The target is a DUF721 domain-containing protein from Flavobacteriales, and the sequence used here may represent a single domain of it.

Target sequence: MRSQEKSIGEILKLMTREYGMELKLLQAQAIDAWYSEVPPVFKEHISEVFMLERKLIVRLDDDVLRHELHYHRSTLVERINGHLDRPLVQEIILK

The binder is a nanobody (VHH), with the starting sequence: DVQLVESGGGLVQPGGSLRLSCAASESIFSSSLMAWYRQGPGEQRELVAVIASGGRTNYADSVKGRFTISRDNAKNMVYLLMSNLRPEDTAVYYCNRIRSEPWGQGTQVTVSS

A model of the two together, with the target as the first chain:
């Protein structure tokens, strides 16, 4: 017969692990959604795409394309989140 | 109004395999992160695997490489293929949307020699 007692710390640990598993999955969806929303011509100018928490980081090697995307960042956030099973992205940072 | 039905559990020896199934109503399944949880004797229910509507997955470290979650969106079905089972995998297994209620009855998996 094992003890059935659980600490609040164990419960919080399981919840934290569950959140982390969900976050990583949604972050992967956000990157997929980014590539589905940008025209193929932009893809050859993108050197990095990754998530840092709820920020989508995109590095571009073309100043004109970076400026054009900057103008549309709010719309892109909304469209990317529309692809996700749950909204995640707070902002897009263009570098 | 039964919206989640788990099945496929049973008694299996260590190293064996089982395939769990979950039938979910359309209202639960549509555009949702679907997951398998388990609750062992005297344990809290813990997330084991999660799958997005588009098929991306994530797993608890304790089952990585041994368990495979999958879904059939046309049939509103979620599956858990369990391989190389260990006694510590003994639990009632539940499916649901991630962090959601209510729960189904679950399906018992017992791994014992």
């Amino acid at each position: 017969m094992r003890s059935q007692e659980k600490s609040i710390g164990e419960i919080l640990k399981l919840m934290t692990r569950e959140y982390g598993m969900e976050l990583k999955l949604l972050q992967a969806q956000a990157i997929d959604a980014w590539y589905s929303e940008v025209p193929p011509v932009f893809k050859e100018h993108i050197s990095e795409v990754f998530m840092l928490e709820r920020k989508l980081i995109v590095r571009l090697d073309d100043d004109v394309l970076r400026h054009e995307l900057h103008y549309h960042r709010s719309t892109l956030v909304e469209r990317i989140n529309g692809h996700l099973d749950r909204p995640l992205v707070q902002e897009i940072i263009l570098k | 109004d039964v919206q989640l039905v788990e099945s496929g559990g049973g008694l299996v020896q260590p190293g064996g395999s089982l395939r769990l199934s979950c039938a979910a109503s359309e209202s639960i399944f549509s555009s949702s992160l679907m997951a398998w949880y388990r609750q062992g004797p005297g344990e809290q229910r813990e997330l084991v695997a999660v799958i997005a509507s588009g098929g991306r997955t994530n797993y608890a470290d304790s089952v990585k490489g041994r368990f495979t979650i999958s879904r059939d969106n046309a049939k509103n079905m979620v599956y858990l293929l369990m391989s190389n089972l260990r006694p510590e995998d003994t639990a009632v297994y539940y499916c649901n949307r991630i962090r959601s209620e209510p729960w189904g009855q679950g399906t018992q998996v017992t791994v014992s020699s």

The site comprises a helical stretch of the target between Leu14 and Asp32, together with the loop residues Asp85 and Arg86. It mixes nonpolar side chains, such as Met21, Leu25 and Ala28, with charged ones, such as Arg17, Glu18 and Glu22. Numbering is sequential along each chain and follows no antibody scheme.

Binding has not been measured; all structures and effects described here are computed predictions. At each step, a script applies one or more mutations to the current lead, the best design up to that point.

## Step 1: positions 51, 57, 58 and 99

The first step combines p.Ile51Tyr, p.Thr57Met, p.Asn58Asp and p.Arg99Asn. In the binder's CDR2, Ile51 and Thr57 only graze target Leu25, while Asn58 hydrogen-bonds to the backbone of target Met21. In CDR3, Arg99 contacts target Glu18 and forms a salt bridge with Glu22, close to the like-charged Arg86.

The predicted effect is strongly unfavorable for binding, and the starting design remains the current lead. No reliable complex emerges. Loss of the salt bridge is a plausible cause, but the four mutations cannot be separated.

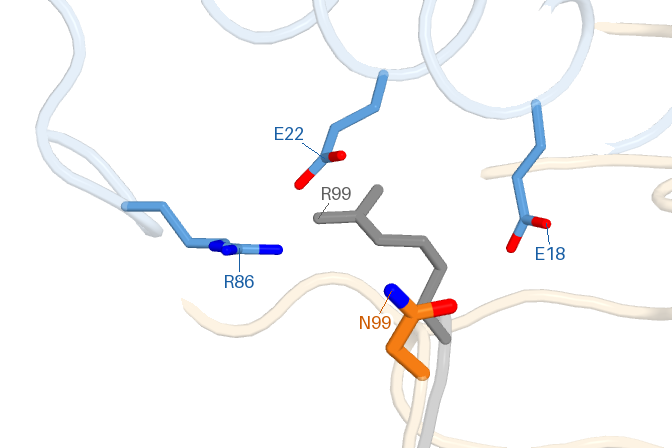
The mutation p.Arg99Asn is overlaid on the earlier pose, with the old side chain gray, the new one orange, and target Glu18, Glu22 and Arg86 blue. In every panel, a dashed line is a polar contact in that particular model; a bond that most other predictions lack is treated as absent in the text.

## Step 2: position 99

Here p.Arg99Lys is tested alone, keeping the positive charge that faces target Glu18 and Glu22. Its consequence is that modelled binding worsens sharply, and it is discarded.

The variant cannot be placed on the target with confidence. Charge alone thus appears insufficient: arginine's longer reach and flat guanidinium group, which donates hydrogen bonds in several directions, may be needed to engage the glutamates.

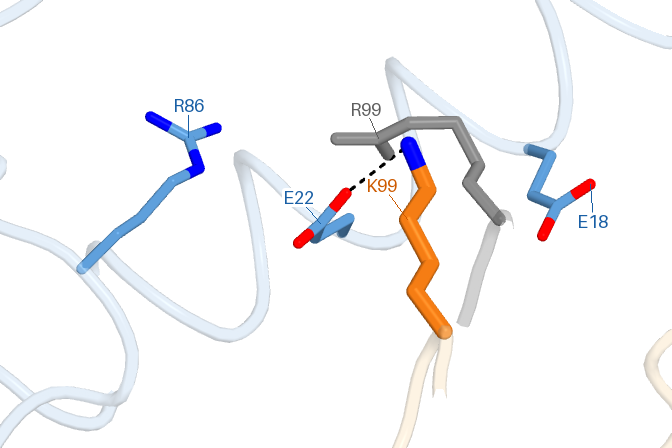
The mutation p.Arg99Lys is shown with target Glu18, Glu22 and Arg86.

## Step 3: position 33

The mutation p.Leu33Ala shortens a CDR1 side chain that rests against target Glu22, Leu25, Leu26 and Asp85. As a result, predicted affinity decreases greatly, and the leucine stays.

No dependable pose is obtained. Leucine spans the space between the target's helix and loop, which a methyl group is probably too small to fill.

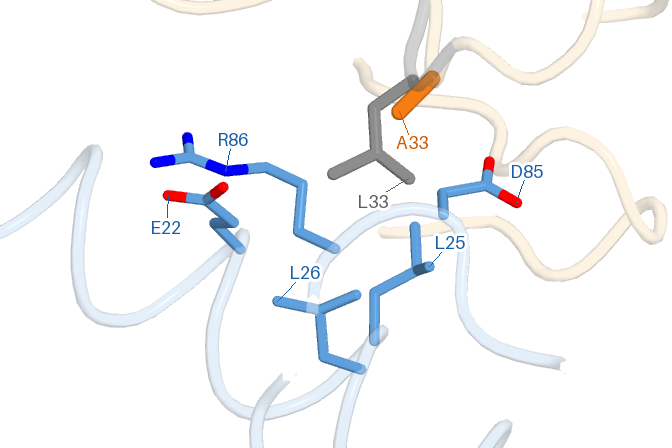
An overlay on the earlier pose shows p.Leu33Ala with target Glu22, Leu25, Leu26 and Asp85.

## Step 4: positions 52 and 56

This step pairs p.Ala52Ser with p.Arg56Asn in CDR2. Binder Ala52 touches target Leu25 and Gln29, and binder Arg56 lies against target Ala28 while forming a salt bridge with target Asp32. The computed effect is unfavorable for binding, so the current lead is unchanged.

Ser52 retains only the Gln29 contact, and Asn56 scarcely reaches the helix. Framework packing against target Ile11 and Leu14 also diminishes. The missing salt bridge may loosen the interface, although neither mutation is isolated.

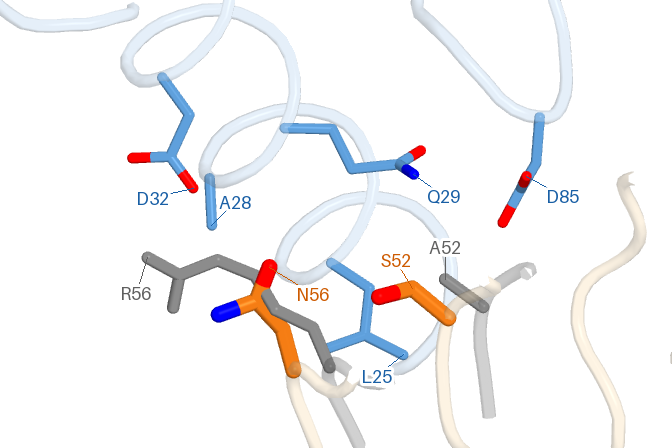
The mutations p.Arg56Asn and p.Ala52Ser appear with target Leu25, Ala28, Gln29 and Asp32.

## Step 5: positions 56 and 98

The mutation p.Arg56His replaces the partner of target Asp32, and p.Ile98Asn puts a polar amide where CDR3 packs against target Glu18 and Glu22. With this pair, predicted binding worsens, and neither is kept.

The nanobody adopts a different pose, with His56 against target Ile31 and Tyr35, and Asn98 hydrogen-bonded to target Asp85. These new contacts apparently do not compensate for leaving the original arrangement.

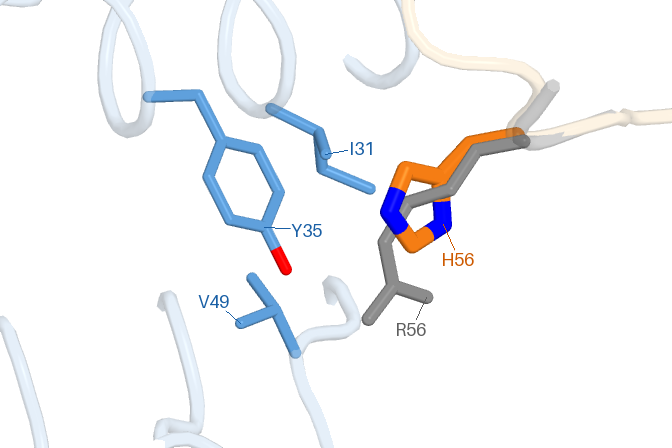
The mutation p.Arg56His is shown with target Ile31, Tyr35 and Val49, with the old binder laid onto the new pose.

## Step 6: positions 58 and 99

Together, p.Asn58Leu and p.Arg99Gly remove the amide that bonds to the backbone of target Met21 and the side chain that pairs with target Glu22. Expected affinity falls steeply as a result, and both are dropped.

The complex is too uncertain to interpret. Given step 2, losing Arg99 could account for this by itself, so little is learned about leucine at position 58.

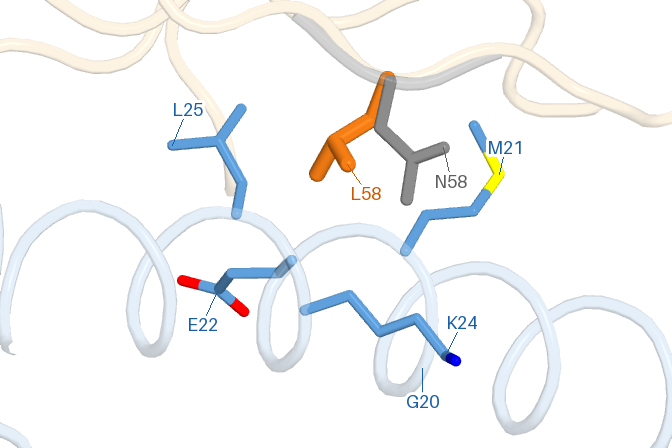
An overlay on the earlier pose shows p.Asn58Leu with target Met21, Lys24 and Leu25.

## Step 7: positions 58 and 98

The mutation p.Asn58Val exchanges the hydrogen-bonding partner of target Met21 for a small nonpolar residue, while p.Ile98Leu reshapes the side chain against target Glu18 and Glu22. The predicted effect is favorable for binding, and this variant becomes the current lead.

Val58 nestles against target Met21, Lys24 and Leu25, and Leu98 keeps both glutamate contacts. Binder Arg56 gains contact with target Gln29, whereas binder Leu33 and Gln44 lose target Leu26 and Ile11, respectively. Nonpolar packing at position 58 may outweigh the lost hydrogen bond, but either mutation could contribute.

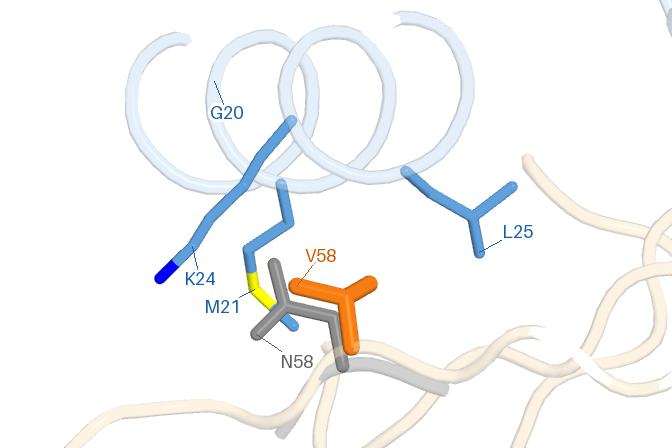
The mutation p.Asn58Val is shown with target Gly20, Met21, Lys24 and Leu25.

## Step 8: positions 32 and 98

This step introduces p.Ser32Pro, at a CDR1 residue that just brushes target Asp85, and p.Leu98Tyr, beside target Glu18 and Glu22. In consequence, modelled binding worsens markedly, and the step 7 design stands.

No credible pose is found. Proline may constrain CDR1 unsuitably, or tyrosine may be too large for the space beside the glutamates.

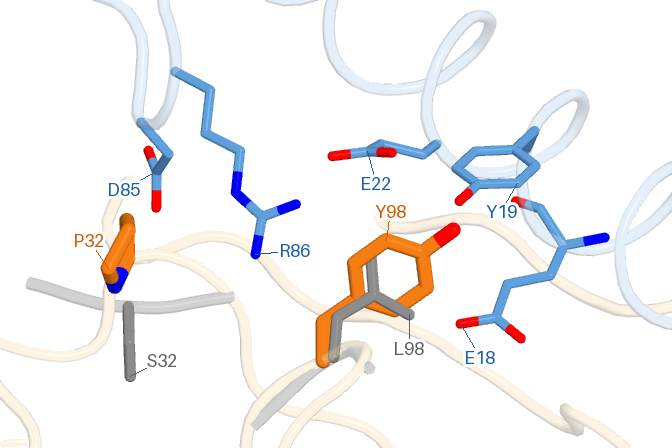
An overlay on the earlier pose shows p.Leu98Tyr and p.Ser32Pro with target Glu18, Glu22, Asp85 and Arg86.

## Step 9: position 58

The single mutation p.Val58Trp enlarges the residue that touches target Met21, Lys24 and Leu25. As a result, predicted affinity decreases greatly, and valine is retained.

The tryptophan's contacts cannot be assigned reliably. Since both asparagine and valine fit here, the likely problem is size, with too little room against the helix for an indole ring.

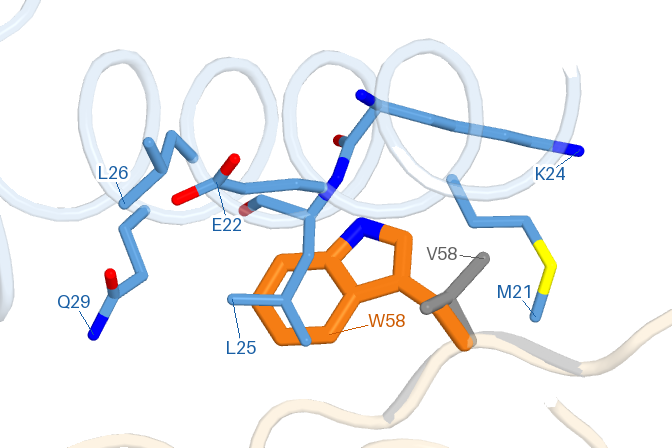
An overlay on the earlier pose shows p.Val58Trp with target Met21, Lys24 and Leu25.

## Step 10: positions 56, 58, 98 and 101

The mutations are p.Arg56Ser, p.Val58Asn, p.Leu98Ala and p.Glu101Ser. The first three alter the binder's contacts with target Asp32, the Met21 patch and the glutamate pair, respectively; binder Glu101 has no consistent partner. The computed effect is strongly unfavorable for binding, and none is kept.

The binding mode is unresolved. Asn58 is tolerated in the starting design, so the shortening of residues 56 and 98 is a more likely cause, though an unproven one.

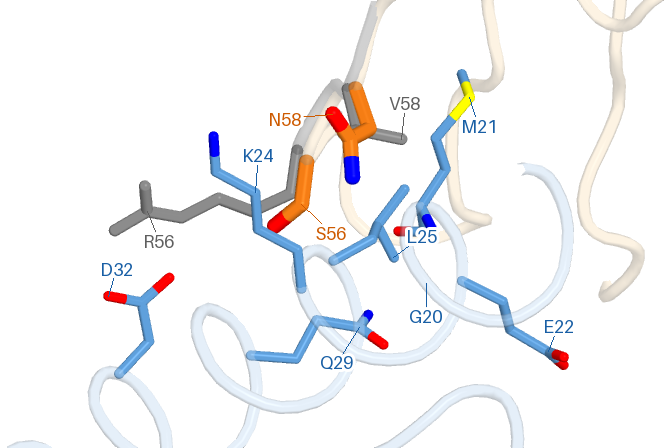
An overlay on the earlier pose shows p.Arg56Ser and p.Val58Asn with target Met21, Leu25, Gln29 and Asp32.

## Step 11: positions 31, 53, 57 and 58

This step combines p.Ser31Lys, p.Ser53Ala, p.Thr57His and p.Val58Phe. Binder Ser31 and Thr57 make little or no contact, Ser53 hydrogen-bonds to target Asp85 through both backbone and side chain, and Val58 covers the target's Met21 patch. With these changes, predicted binding worsens severely, and the set is rejected.

No trustworthy complex results. Removal of the Ser53 hydroxyl and aromatic crowding at position 58, as suspected in step 9, are both plausible causes.

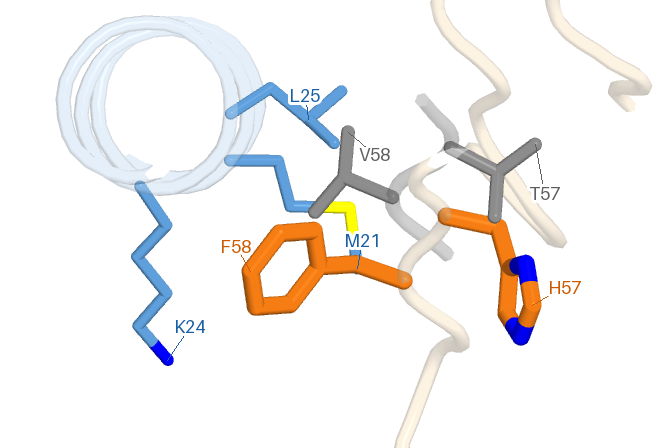
The mutations p.Val58Phe and p.Thr57His appear with target Met21, Lys24 and Leu25.

## Step 12: position 98

The mutation p.Leu98Arg places a positive charge where leucine lies against target Glu18 and Glu22. Modelled affinity drops sharply as a result, and Leu98 stays.

Despite the apparent charge match, the variant has no well-defined pose. Binder Arg99 already engages the glutamates and target Arg86 is nearby, so another long, positive side chain may add crowding and repulsion.

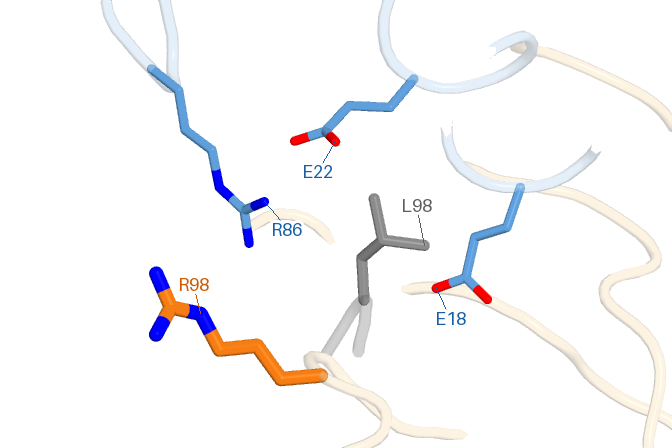
An overlay on the earlier pose shows p.Leu98Arg with target Glu18, Glu22 and Arg86.

## Step 13: positions 32, 52, 56 and 98

The mutations are p.Ser32His, p.Ala52Tyr, p.Arg56Met and p.Leu98Ser. In that order, the old residues skim target Asp85, touch Leu25, pair with Asp32 and rest on Glu18 and Glu22. The predicted effect is strongly unfavorable for binding, leaving the current lead in place.

New contacts cannot be read with confidence. Added bulk against target Leu25, the lost salt bridge and reduced CDR3 packing could each contribute.

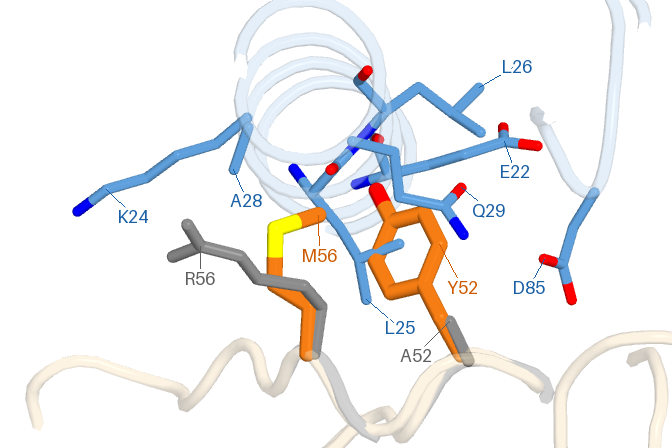
An overlay on the earlier pose shows p.Ala52Tyr and p.Arg56Met with target Leu25, Ala28 and Gln29.

## Step 14: position 32

Here p.Ser32Asp is examined alone, adding a negative charge where the binder's serine makes only marginal contact with target Asp85. Predicted binding improves, and the variant becomes the current lead.

Binder Asp32 forms a salt bridge with target Arg86, which also gains a hydrogen bond with the backbone of binder Leu98. Binder Arg56 loses its contact with target Gln29. The carboxylate probably helps by securing the target's loop and offsetting the like charges of target Arg86 and binder Arg99.

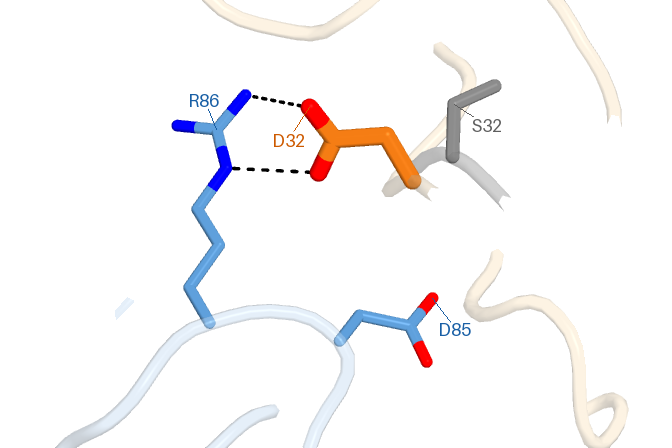
The mutation p.Ser32Asp is shown with target Asp85 and Arg86.

## Step 15: positions 31, 33, 53 and 59

This step applies p.Ser31Arg, p.Leu33Phe, p.Ser53Val and p.Tyr59Trp. Binder Leu33 now lies against target Asp85 and Arg86, and binder Ser53 bonds to Asp85. Binder Ser31 and Tyr59 lightly touch target Asp85 and Met21, respectively. As a result of these mutations, computed affinity decreases greatly, and all are discarded.

The pose is uncertain. As in step 11, the Ser53 hydroxyl is lost, and phenylalanine may also crowd the target's loop, but neither effect is isolated.

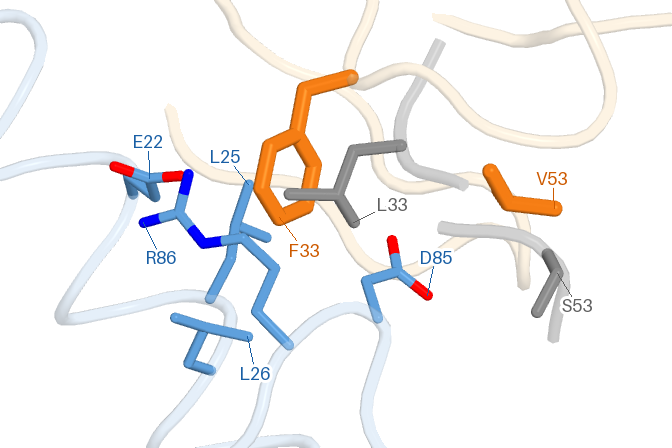
The mutations p.Leu33Phe and p.Ser53Val appear with target Glu22, Leu25, Asp85 and Arg86.

## Step 16: position 33

The mutation p.Leu33Trp enlarges the side chain beside target Asp85 and Arg86. The predicted effect is strongly unfavorable for binding, and it is not adopted.

The nanobody shifts, bringing Trp33 onto target Leu25, Ala28 and Gln29. It gains contacts at target Lys24, Ile31 and Asp32, but loses the salt bridge to target Arg86 and the hold of framework Tyr37 and Leu47 on target Glu18. Together with step 3, this suggests that position 33 needs a side chain of intermediate size.

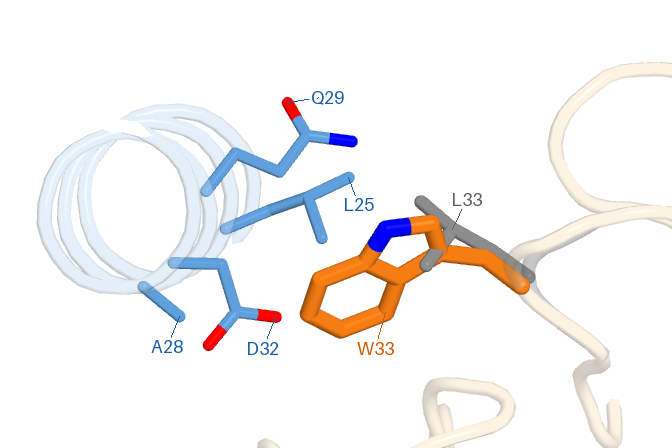
The mutation p.Leu33Trp is shown with target Leu25, Ala28 and Gln29, with the old binder laid onto the new pose.

## Step 17: positions 56 and 100

The mutation p.Arg56Asn, at the contact with target Ala28 and Asp32, is paired with p.Ser100Gly, at a CDR3 residue with no stable target contact. With this pair, modelled binding worsens greatly, and the step 14 design remains the current lead.

The pose moves, placing Asn56 against target Met21. Binder Asp32 and Leu33 lose target Arg86, and binder Ser53 loses its backbone bond to target Asp85. Removal of the Arg56 salt bridge or greater CDR3 flexibility may permit the slippage.

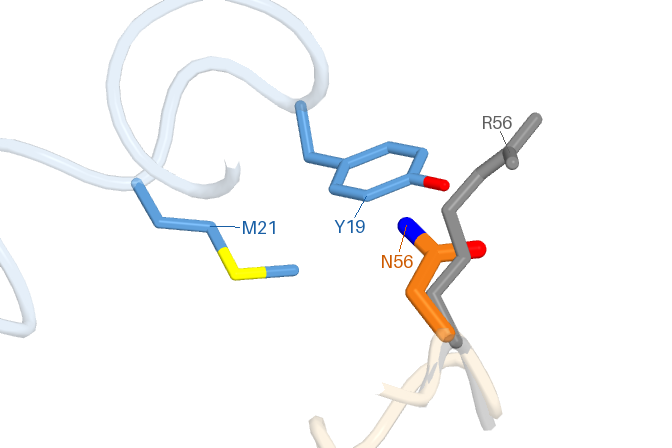
The mutation p.Arg56Asn is shown with target Tyr19 and Met21, with the old binder laid onto the new pose.

## Step 18: positions 33, 52, 56 and 100

The same p.Arg56Asn and p.Ser100Gly are joined by p.Leu33Ile, beside target Asp85 and Arg86, and p.Ala52Ser, beside target Leu25. As a result of the four mutations, predicted affinity increases, and the variant becomes the current lead.

Ile33 keeps both loop contacts and also reaches target Leu25, which Ser52 still touches. Asn56 lies against target Ala28 and Gln29 and hydrogen-bonds to target Asp32, while Gly100 has no steady partner. Only positions 33 and 52 differ from step 17, so one or both account for the reversal. Isoleucine may hold the binder where the shorter Asn56 can reach its partner, since Ser52 with Asn56 is insufficient in the earlier background of step 4.

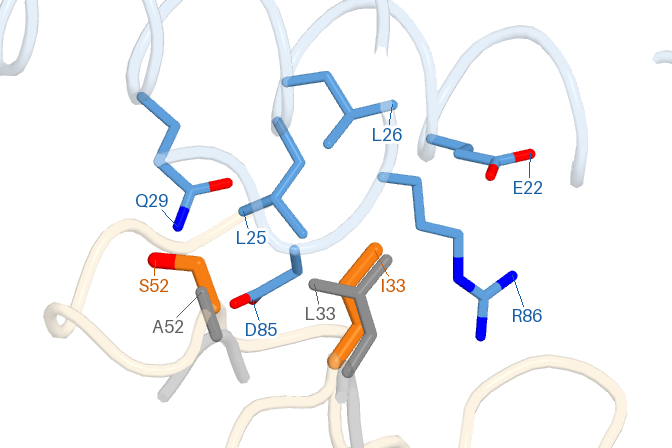
The mutations p.Leu33Ile and p.Ala52Ser appear with target Leu25, Gln29, Asp85 and Arg86.

## The resulting design and the target's preferences

The step 18 design is the best overall, with a confidently modelled interface and far better predicted binding than the start. It carries p.Ser32Asp, p.Leu33Ile, p.Ala52Ser, p.Arg56Asn, p.Asn58Val, p.Ile98Leu and p.Ser100Gly.

Final sequence: DVQLVESGGGLVQPGGSLRLSCAASESIFSSDIMAWYRQGPGEQRELVAVISSGGNTVYADSVKGRFTISRDNAKNMVYLLMSNLRPEDTAVYYCNRLRGEPWGQGTQVTVSS

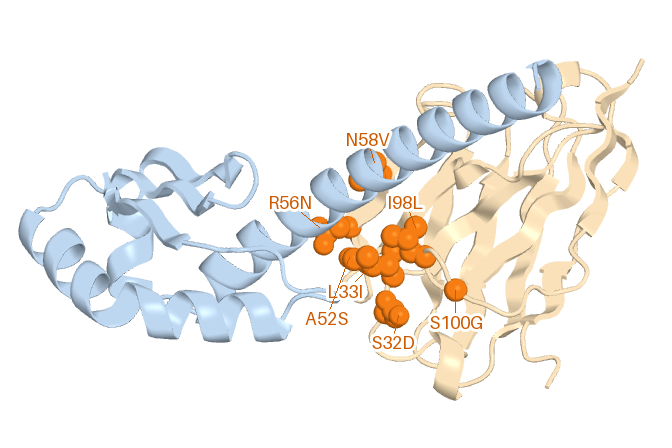
The whole final complex is shown with the target pale blue, the binder pale orange and the side chains that differ from the start as orange spheres.

The predictions favor precisely placed polar groups: arginine at binder position 99, which ends up forming salt bridges with both target Glu18 and Glu22, and aspartate at binder position 32, facing target Arg86. Every lead also keeps Ser53 bonded to target Asp85, although this serine is never changed alone. Position 56 can engage target Asp32 through arginine, or through asparagine when Ile33 and Ser52 accompany it.

For packing, the predictions favor aliphatic side chains of moderate size: isoleucine or leucine at 33 between the target's helix and loop, valine at 58 on the Met21 patch, and leucine or isoleucine at 98 beside the glutamates. A small residue at 52 fits against target Leu25. The binder's unchanged Tyr37, Gln44, Glu46, Leu47, Val50 and Ala60 complete the contact along the helix.

The changes the predictions argue against are replacing Arg99, even with lysine, putting alanine or tryptophan at 33, placing a large aromatic ring at 58, and adding a second arginine at 98.